Nanobody variants against a bacterial HTH arsR-type domain-containing protein

Our target is a bacterial HTH arsR-type domain-containing protein, or possibly one domain of it: MSPRKCVNLESSESTPVPDRSQDDAELARLAWAIAHPARVRILRLLLAQEACVCGDLVSQLDLAQSTVSQHLKILKESGLVVGEIDGVKTCYGVNPAALRRLRVLIAEF

Our starting binder is a 124-residue nanobody: DVQLVESGGGLVQAGGSLRLSCAASGFHFNIYAMYWGRQAPGKGREWVSGINRKGTETAYASSVKGRFTISRDNAKNTLYLQMNNLKPEDTALYYCARGKGSNSLSSLSAMGHWGQGTQVTVSS

A model of the two together, with the target as the first chain:
């Protein structure tokens, strides 16, 4: 007698959904920012380095400069990547607090 | 604005110890490699030690290896240098520096923004 009994959401046997609307929105925003293979590669590239990366990421990614710039914008707007101007170059790194927040939110599933 | 403020210098006898601190503000400390440099009287600046952004990799100039230990606390935005068995030739103005985004922990050219320094004087 092996299959588990399914829950009927229209019955009193179901559990109410907790109100996690702010956490759900935050998880969706962070997850959306990484939902592209190029953005995952950018994160892996930055995390592999001993320090932030200044200047040209394009040569490492086999993508047009404008495409890399668009991905960096998405990652920066999510808070997963920080960019800081250092002279004529921008230096990029992964924001550890944001990455940790994403891990926590996923782990709560 | 980037600020690096060194402290903990002073006068100490040969064989003694000092612990230097560098309080960092105005930037995301935890994404940068950090360095200690020094300048002895009448000499140019030299690289002393480097540490990666996570604090898991370190490098030291041969003249200080085994005596100095670099460390960092990313929660406190602070860089440290523990200096043991100090020698008169360690007398210098010691500087904290933020990296330029190089993977090298061991070159003066990787050191970007420098603090104002803290004086260490080792008497014989």
């Amino acid at each position: 007698m092996s299959p588990r009994k399914c829950v009927n959401l229209e019955s009193s046997e179901s559990t109410p959904v907790p109100d996690r609307s702010q956490d759900d929105a935050e998880l969706a925003r962070l997850a959306w920012a990484i939902a592209h293979p190029a953005r995952v590669r950018i994160l892996r590239l930055l995390l592999a380095q001993e320090a932030c990366v200044c200047g040209d990421l394009v040569s490492q990614l086999d993508l047009a400069q404008s495409t890399v710039s668009q991905h960096l914008k998405i990652l920066k707007e999510s808070g997963l990547v920080v960019g800081e101007i250092d002279g004529v170059k921008t230096c990029y790194g992964v924001n550890p607090a944001a990455l940790r927040r994403l891990r926590v939110l996923i782990a709560e599933f | 604005d980037v600020q690096l403020v060194e402290s903990g210098g002073g006068l100490v006898q040969a064989g003694g110890s000092l612990r230097l601190s560098c309080a960092a503000s105005g930037f995301h400390f935890n994404i940068y490699a950090m360095y200690w440099g020094r300048q002895a009287p009448g000499k140019g600046r030299e690289w002393v030690s480097g540490i990666n952004r996570k604090g898991t990799e370190t490098a030291y100039a041969s003249s200080v290896k085994g005596r100095f230990t670099i460390s960092r606390d990313n929660a406190k935005n602070t860089l440290y240098l523990q200096m043991n068995n100090l020698k008169p030739e360690d007398t210098a103005l010691y500087y904290c520096a933020r990296g330029k985004g190089s993977n090298s922990l061991s070159s003066l050219s990787a050191m970007g923004h420098w603090g104002q320094g803290t004086q260490v004087t080792v008497s014989s």

The site takes in a target loop carrying Q49, E50, A51, C52 and C54, strand residues V82, E84, D86, C91, G93 and V94, and helical residues L46, L47 and P96. Numbering runs sequentially along each chain and follows no antibody scheme. Every structure and outcome here is computed, and none has been confirmed by experiment. We compare each variant with the current lead, which at first is the starting design.

We begin in CDR2 with R53A. The binder's arginine hydrogen bonds to the backbone of target L47 and Q49, rests against E50 and A51, and pairs its own backbone with that of E50. The variant is a poorer predicted binder. It has no reliable placement on the target, so we can only infer that alanine is too short to replace the arginine's side-chain contacts.

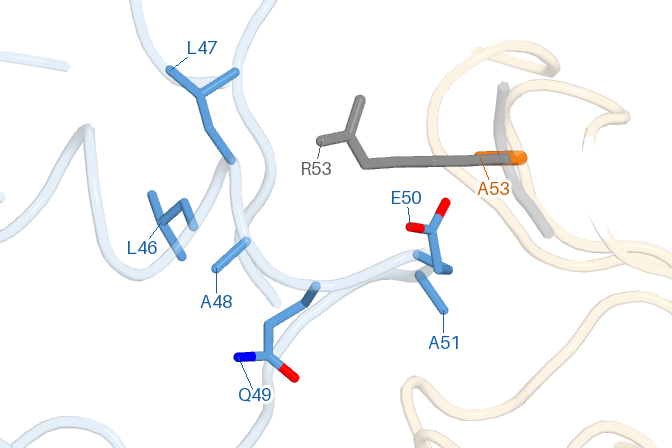
R53A, with the old side chain in gray, the new one in orange, and target residues L46 through A51 in blue. Each close-up shows one of several predicted models, with close polar atoms joined by dashes; the discussion ignores those that don't recur across predictions.

N103R changes a CDR3 asparagine that lies against target Q49 and E50, hydrogen bonding to Q49 and to the backbone of E50. Predicted binding stays about the same, and we keep N103. The arginine gives up those contacts and sits near the like charge of target K89. That this costs so little suggests the position contributes only modestly.

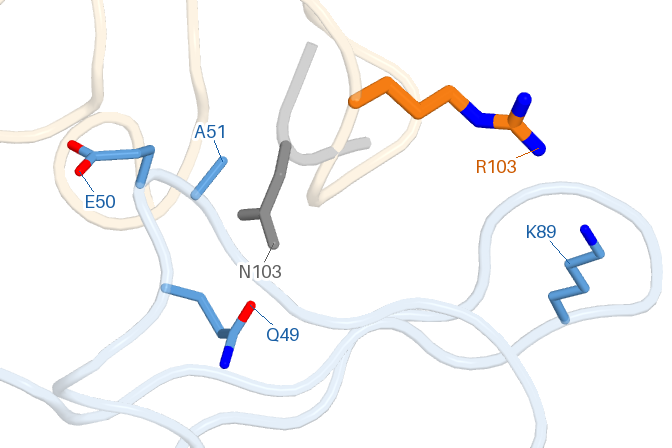
N103R, shown with target Q49, E50, A51 and K89.

In CDR1, Y32W replaces a tyrosine that touches target C52 and hydrogen bonds to E84. This is a predicted gain, and the variant becomes the current lead. Tryptophan keeps both interactions and also reaches target D86 and C91. Its larger ring probably covers more of the surface while still offering a hydrogen bond donor.

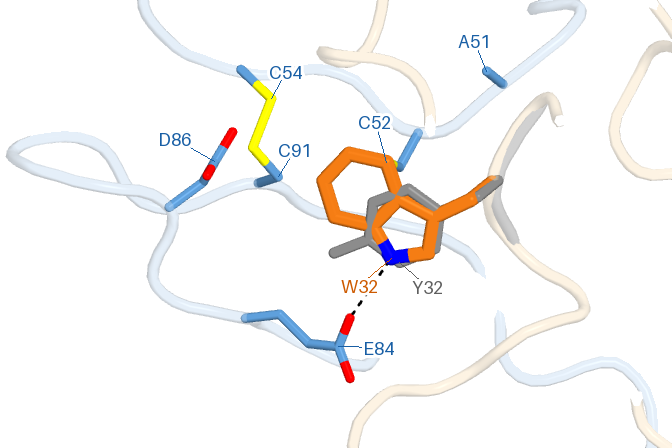
Y32W among target C52, C54, E84, D86 and C91.

G101W puts tryptophan into CDR3, at a glycine that only grazes target A51, C52 and C54. The mutation is predicted to weaken binding greatly. No dependable complex emerges, and a likely explanation is that so large a ring has no room this close to the target loop.

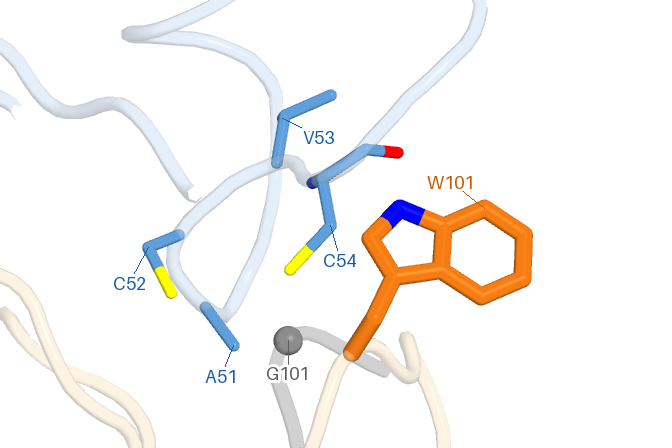
G101W beside target A51, C52, V53 and C54.

Also in CDR3, R98 forms a salt bridge with target D86, and the next mutation is R98H. The result is a large predicted loss. The bound arrangement becomes uncertain, but histidine is shorter and mostly uncharged at neutral pH, so it presumably cannot maintain the bridge.

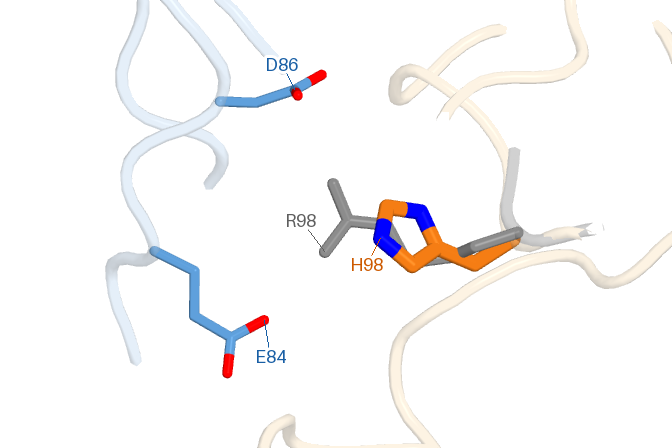
R98H with target E84 and D86.

N30V alters a CDR1 asparagine that leans on target P96. This variant is a better predicted binder, so V30 joins W32 in the current lead. Valine touches the same proline, so a new partner does not explain the gain. A nonpolar side chain may simply suit the proline's hydrocarbon ring better than an amide does.

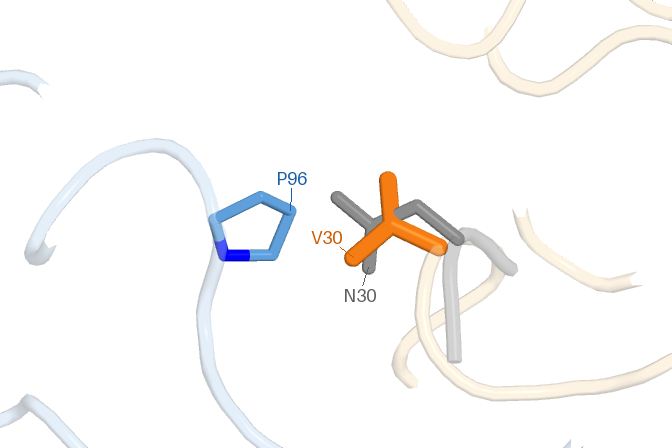
N30V next to target P96.

With R98V we return to the arginine paired with target D86. The variant is a much poorer predicted binder, and its position on the target is unresolved. Valine has neither charge nor reach. Taken with histidine, it points to the salt bridge as an important support for the interface.

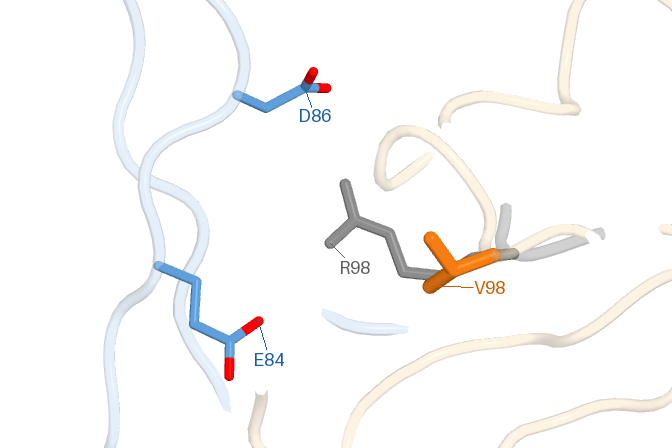
R98V with target E84 and D86.

I31F changes a CDR1 isoleucine that nestles against target C52, V82 and G93 and shares a backbone hydrogen bond with C52. We see a large predicted loss, with no trustworthy bound structure to inspect. The phenyl ring may fit this space poorly and push the paired backbones apart.

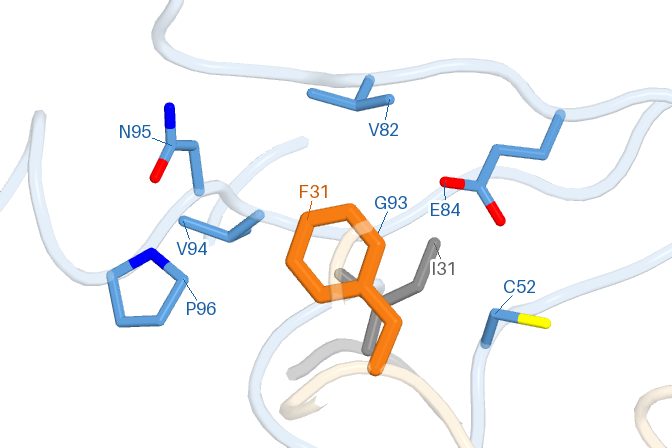
I31F among target C52, V82, E84, G93 and P96.

E57D shortens a CDR2 glutamate that just brushes target E50. Predicted binding is essentially unchanged, and the current lead stands. The aspartate lies close to the negative charge of E50, while the binder's R53 picks up a contact with target L47. Exchanging one acid for another probably leaves the charge mismatch much as it is.

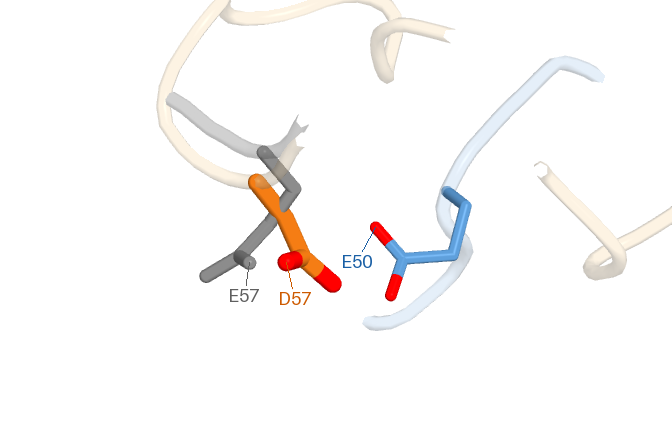
E57D near target E50.

Now consider W32F. In the current lead, the tryptophan covers target C52, C54, D86 and C91 and hydrogen bonds to E84. The mutation is predicted to weaken binding. Phenylalanine touches target C52, E84 and C91, but loses the hydrogen bond and the contacts with C54 and D86. Both the missing donor and the smaller ring could contribute.

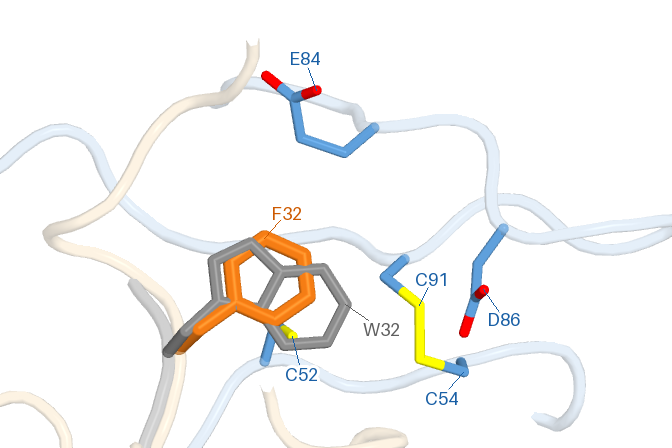
W32F with target C52, C54, E84, D86 and C91.

W32I puts a branched aliphatic side chain in place of that same ring, with its broad packing and its bond to target E84. Here the predicted loss is large, and the binder cannot be placed with confidence. Isoleucine has neither a donor nor a flat aromatic face, and the series suggests that this position benefits from both.

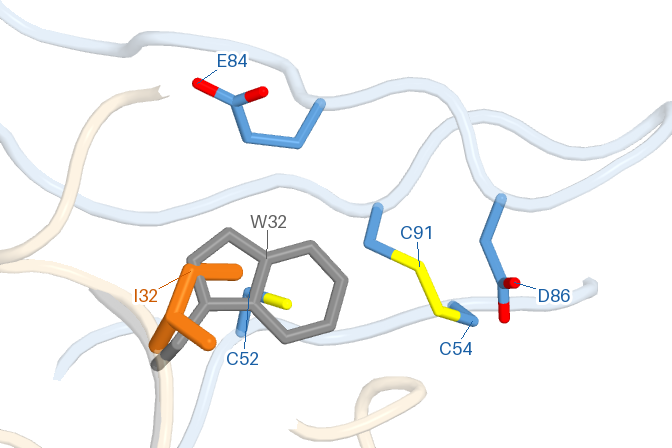
W32I with target C52, C54, E84, D86 and C91.

G26H adds a side chain to a CDR1 glycine that has no consistent contact with the target. Predicted binding hardly moves, so we retain glycine. The histidine only skims target E84, and probably lies too far toward the edge of the interface to matter.

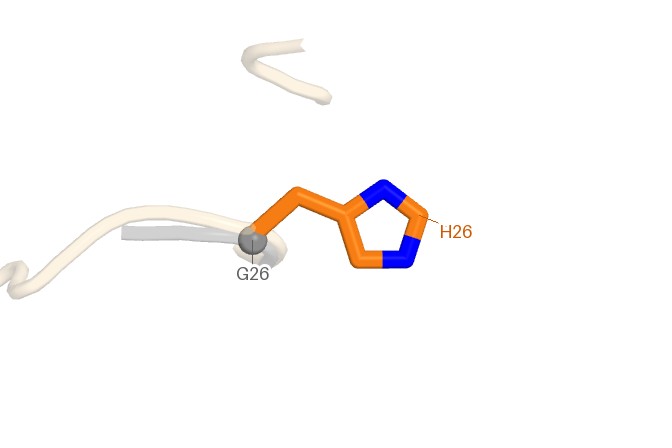
G26H, with no target residue near enough to be drawn.

N52H replaces the binder's N52, in CDR2, which lies against target E50 and hydrogen bonds to it. This is a far poorer predicted binder, with no credible bound arrangement. Histidine can form hydrogen bonds too, but its bulkier ring may be unable to reproduce the geometry of the small amide.

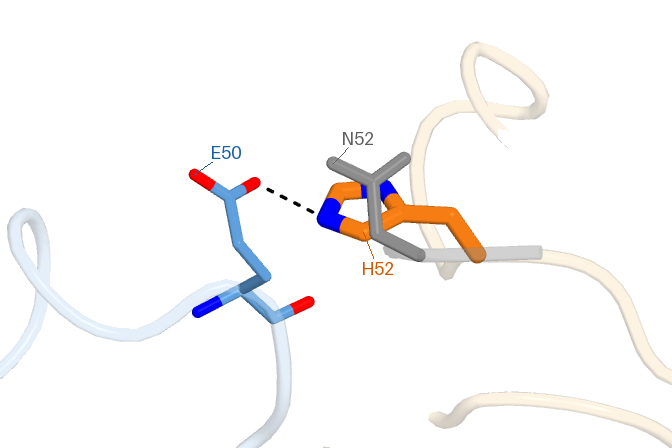
N52H beside target E50.

E57K reverses the charge of the binder glutamate that lightly touches target E50. The mutation is predicted to strengthen binding, and the current lead now carries K57 along with V30 and W32. Lysine rests against E50 and forms a salt bridge with it. Since aspartate makes no real difference here, the opposite charge, on a side chain long enough to reach, is the likely cause.

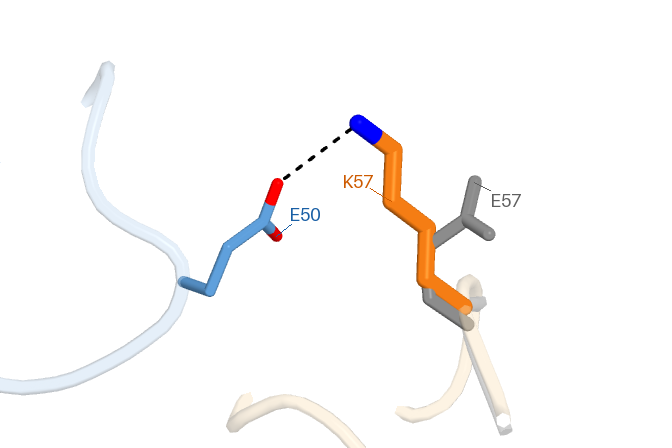
E57K near target E50.

R53Q revisits the arginine that bonds to the target backbone at L47, Q49 and E50 and lies along E50 and A51. The outcome is a large predicted loss. Glutamine preserves those contacts except for the hydrogen bond to L47, so arginine's reach or charge may be what matters. The contacts do not explain why this loss is larger than alanine's, though the two are compared with different leads.

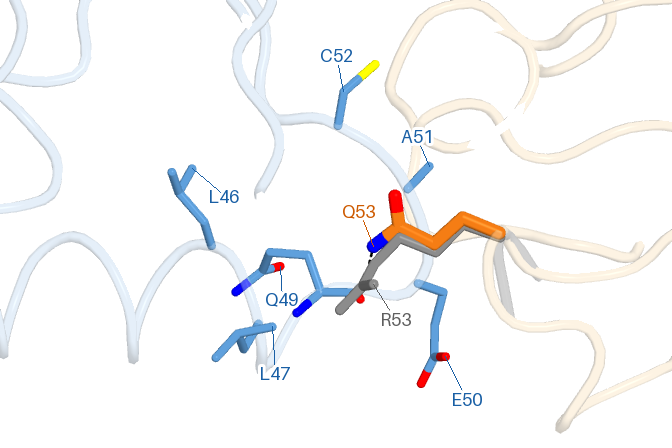
R53Q with target L46, L47, Q49, E50, A51 and C52.

R53P puts proline at the same position, where arginine holds the target loop through both side chain and backbone. Binding is predicted to weaken sharply, and the complex is left ill defined. Proline lacks arginine's reach, has no backbone NH to donate, and may also distort CDR2.

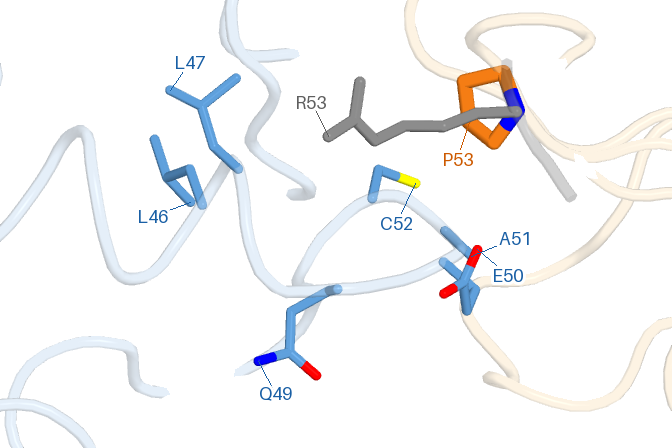
R53P with target L46, L47, Q49, E50, A51 and C52.

N103L makes a nonpolar residue of the asparagine that hydrogen bonds to target Q49 and the E50 backbone. The variant is about level with the current lead in predicted binding and is not carried forward. Leucine makes no lasting contact with the target. As with arginine, the asparagine's bonds appear dispensable, a reminder that a visible contact need not be a valuable one.

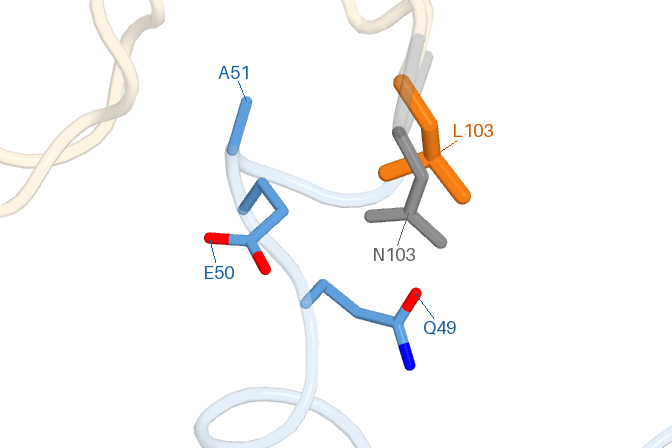
N103L with target Q49, E50 and A51.

I31L swaps in an isomer of the isoleucine, which in the current lead touches target C52 and G93 and pairs with the C52 backbone. The variant is a much poorer predicted binder. Leucine keeps the backbone bond and the G93 contact, but packs against target V82 instead of C52. That modest shift hardly accounts for so large a loss, although together with phenylalanine it suggests that side-chain shape matters here.

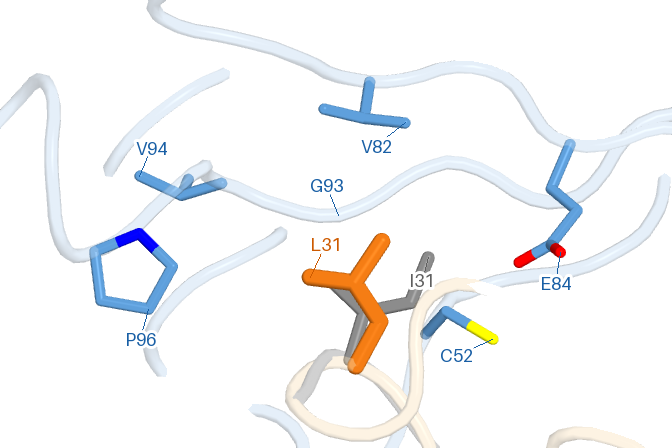
I31L among target C52, V82, E84, G93, V94 and P96.

The best design of the series therefore combines N30V, Y32W and E57K: DVQLVESGGGLVQAGGSLRLSCAASGFHFVIWAMYWGRQAPGKGREWVSGINRKGTKTAYASSVKGRFTISRDNAKNTLYLQMNNLKPEDTALYYCARGKGSNSLSSLSAMGHWGQGTQVTVSS

It is a far better predicted binder than the starting design, and confidence in its modelled interface is moderate.

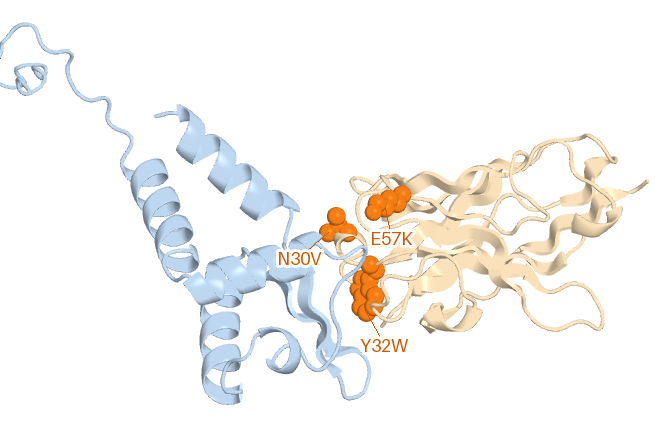
The whole final complex, with the target in pale blue, the binder in pale orange, and the side chains that differ from the start as orange spheres.

So what does this target want from a binder? In CDR1, the predictions favor closely fitted packing: a small nonpolar valine at 30 against target P96, isoleucine at 31 against target C52 and G93, and tryptophan at 32, a broad ring that also donates a hydrogen bond to target E84. The binder's H28 contacts target V82 and E84 as well, but no variant tests it. In CDR2 and CDR3, they favor partners for the target's acids, with binder N52 and K57 meeting target E50 and binder R98 meeting target D86, along with arginine at 53 to hold the target's backbone.

Binder positions 26 and 103 tolerate the mutations tried, with no predicted gain. The predictions argue against a bulky ring at G101, leucine or phenylalanine at 31, giving up the ring or its donor at 32, and the tested replacements of N52, R53 and R98. At binder position 57, they favor a positive charge over either acid.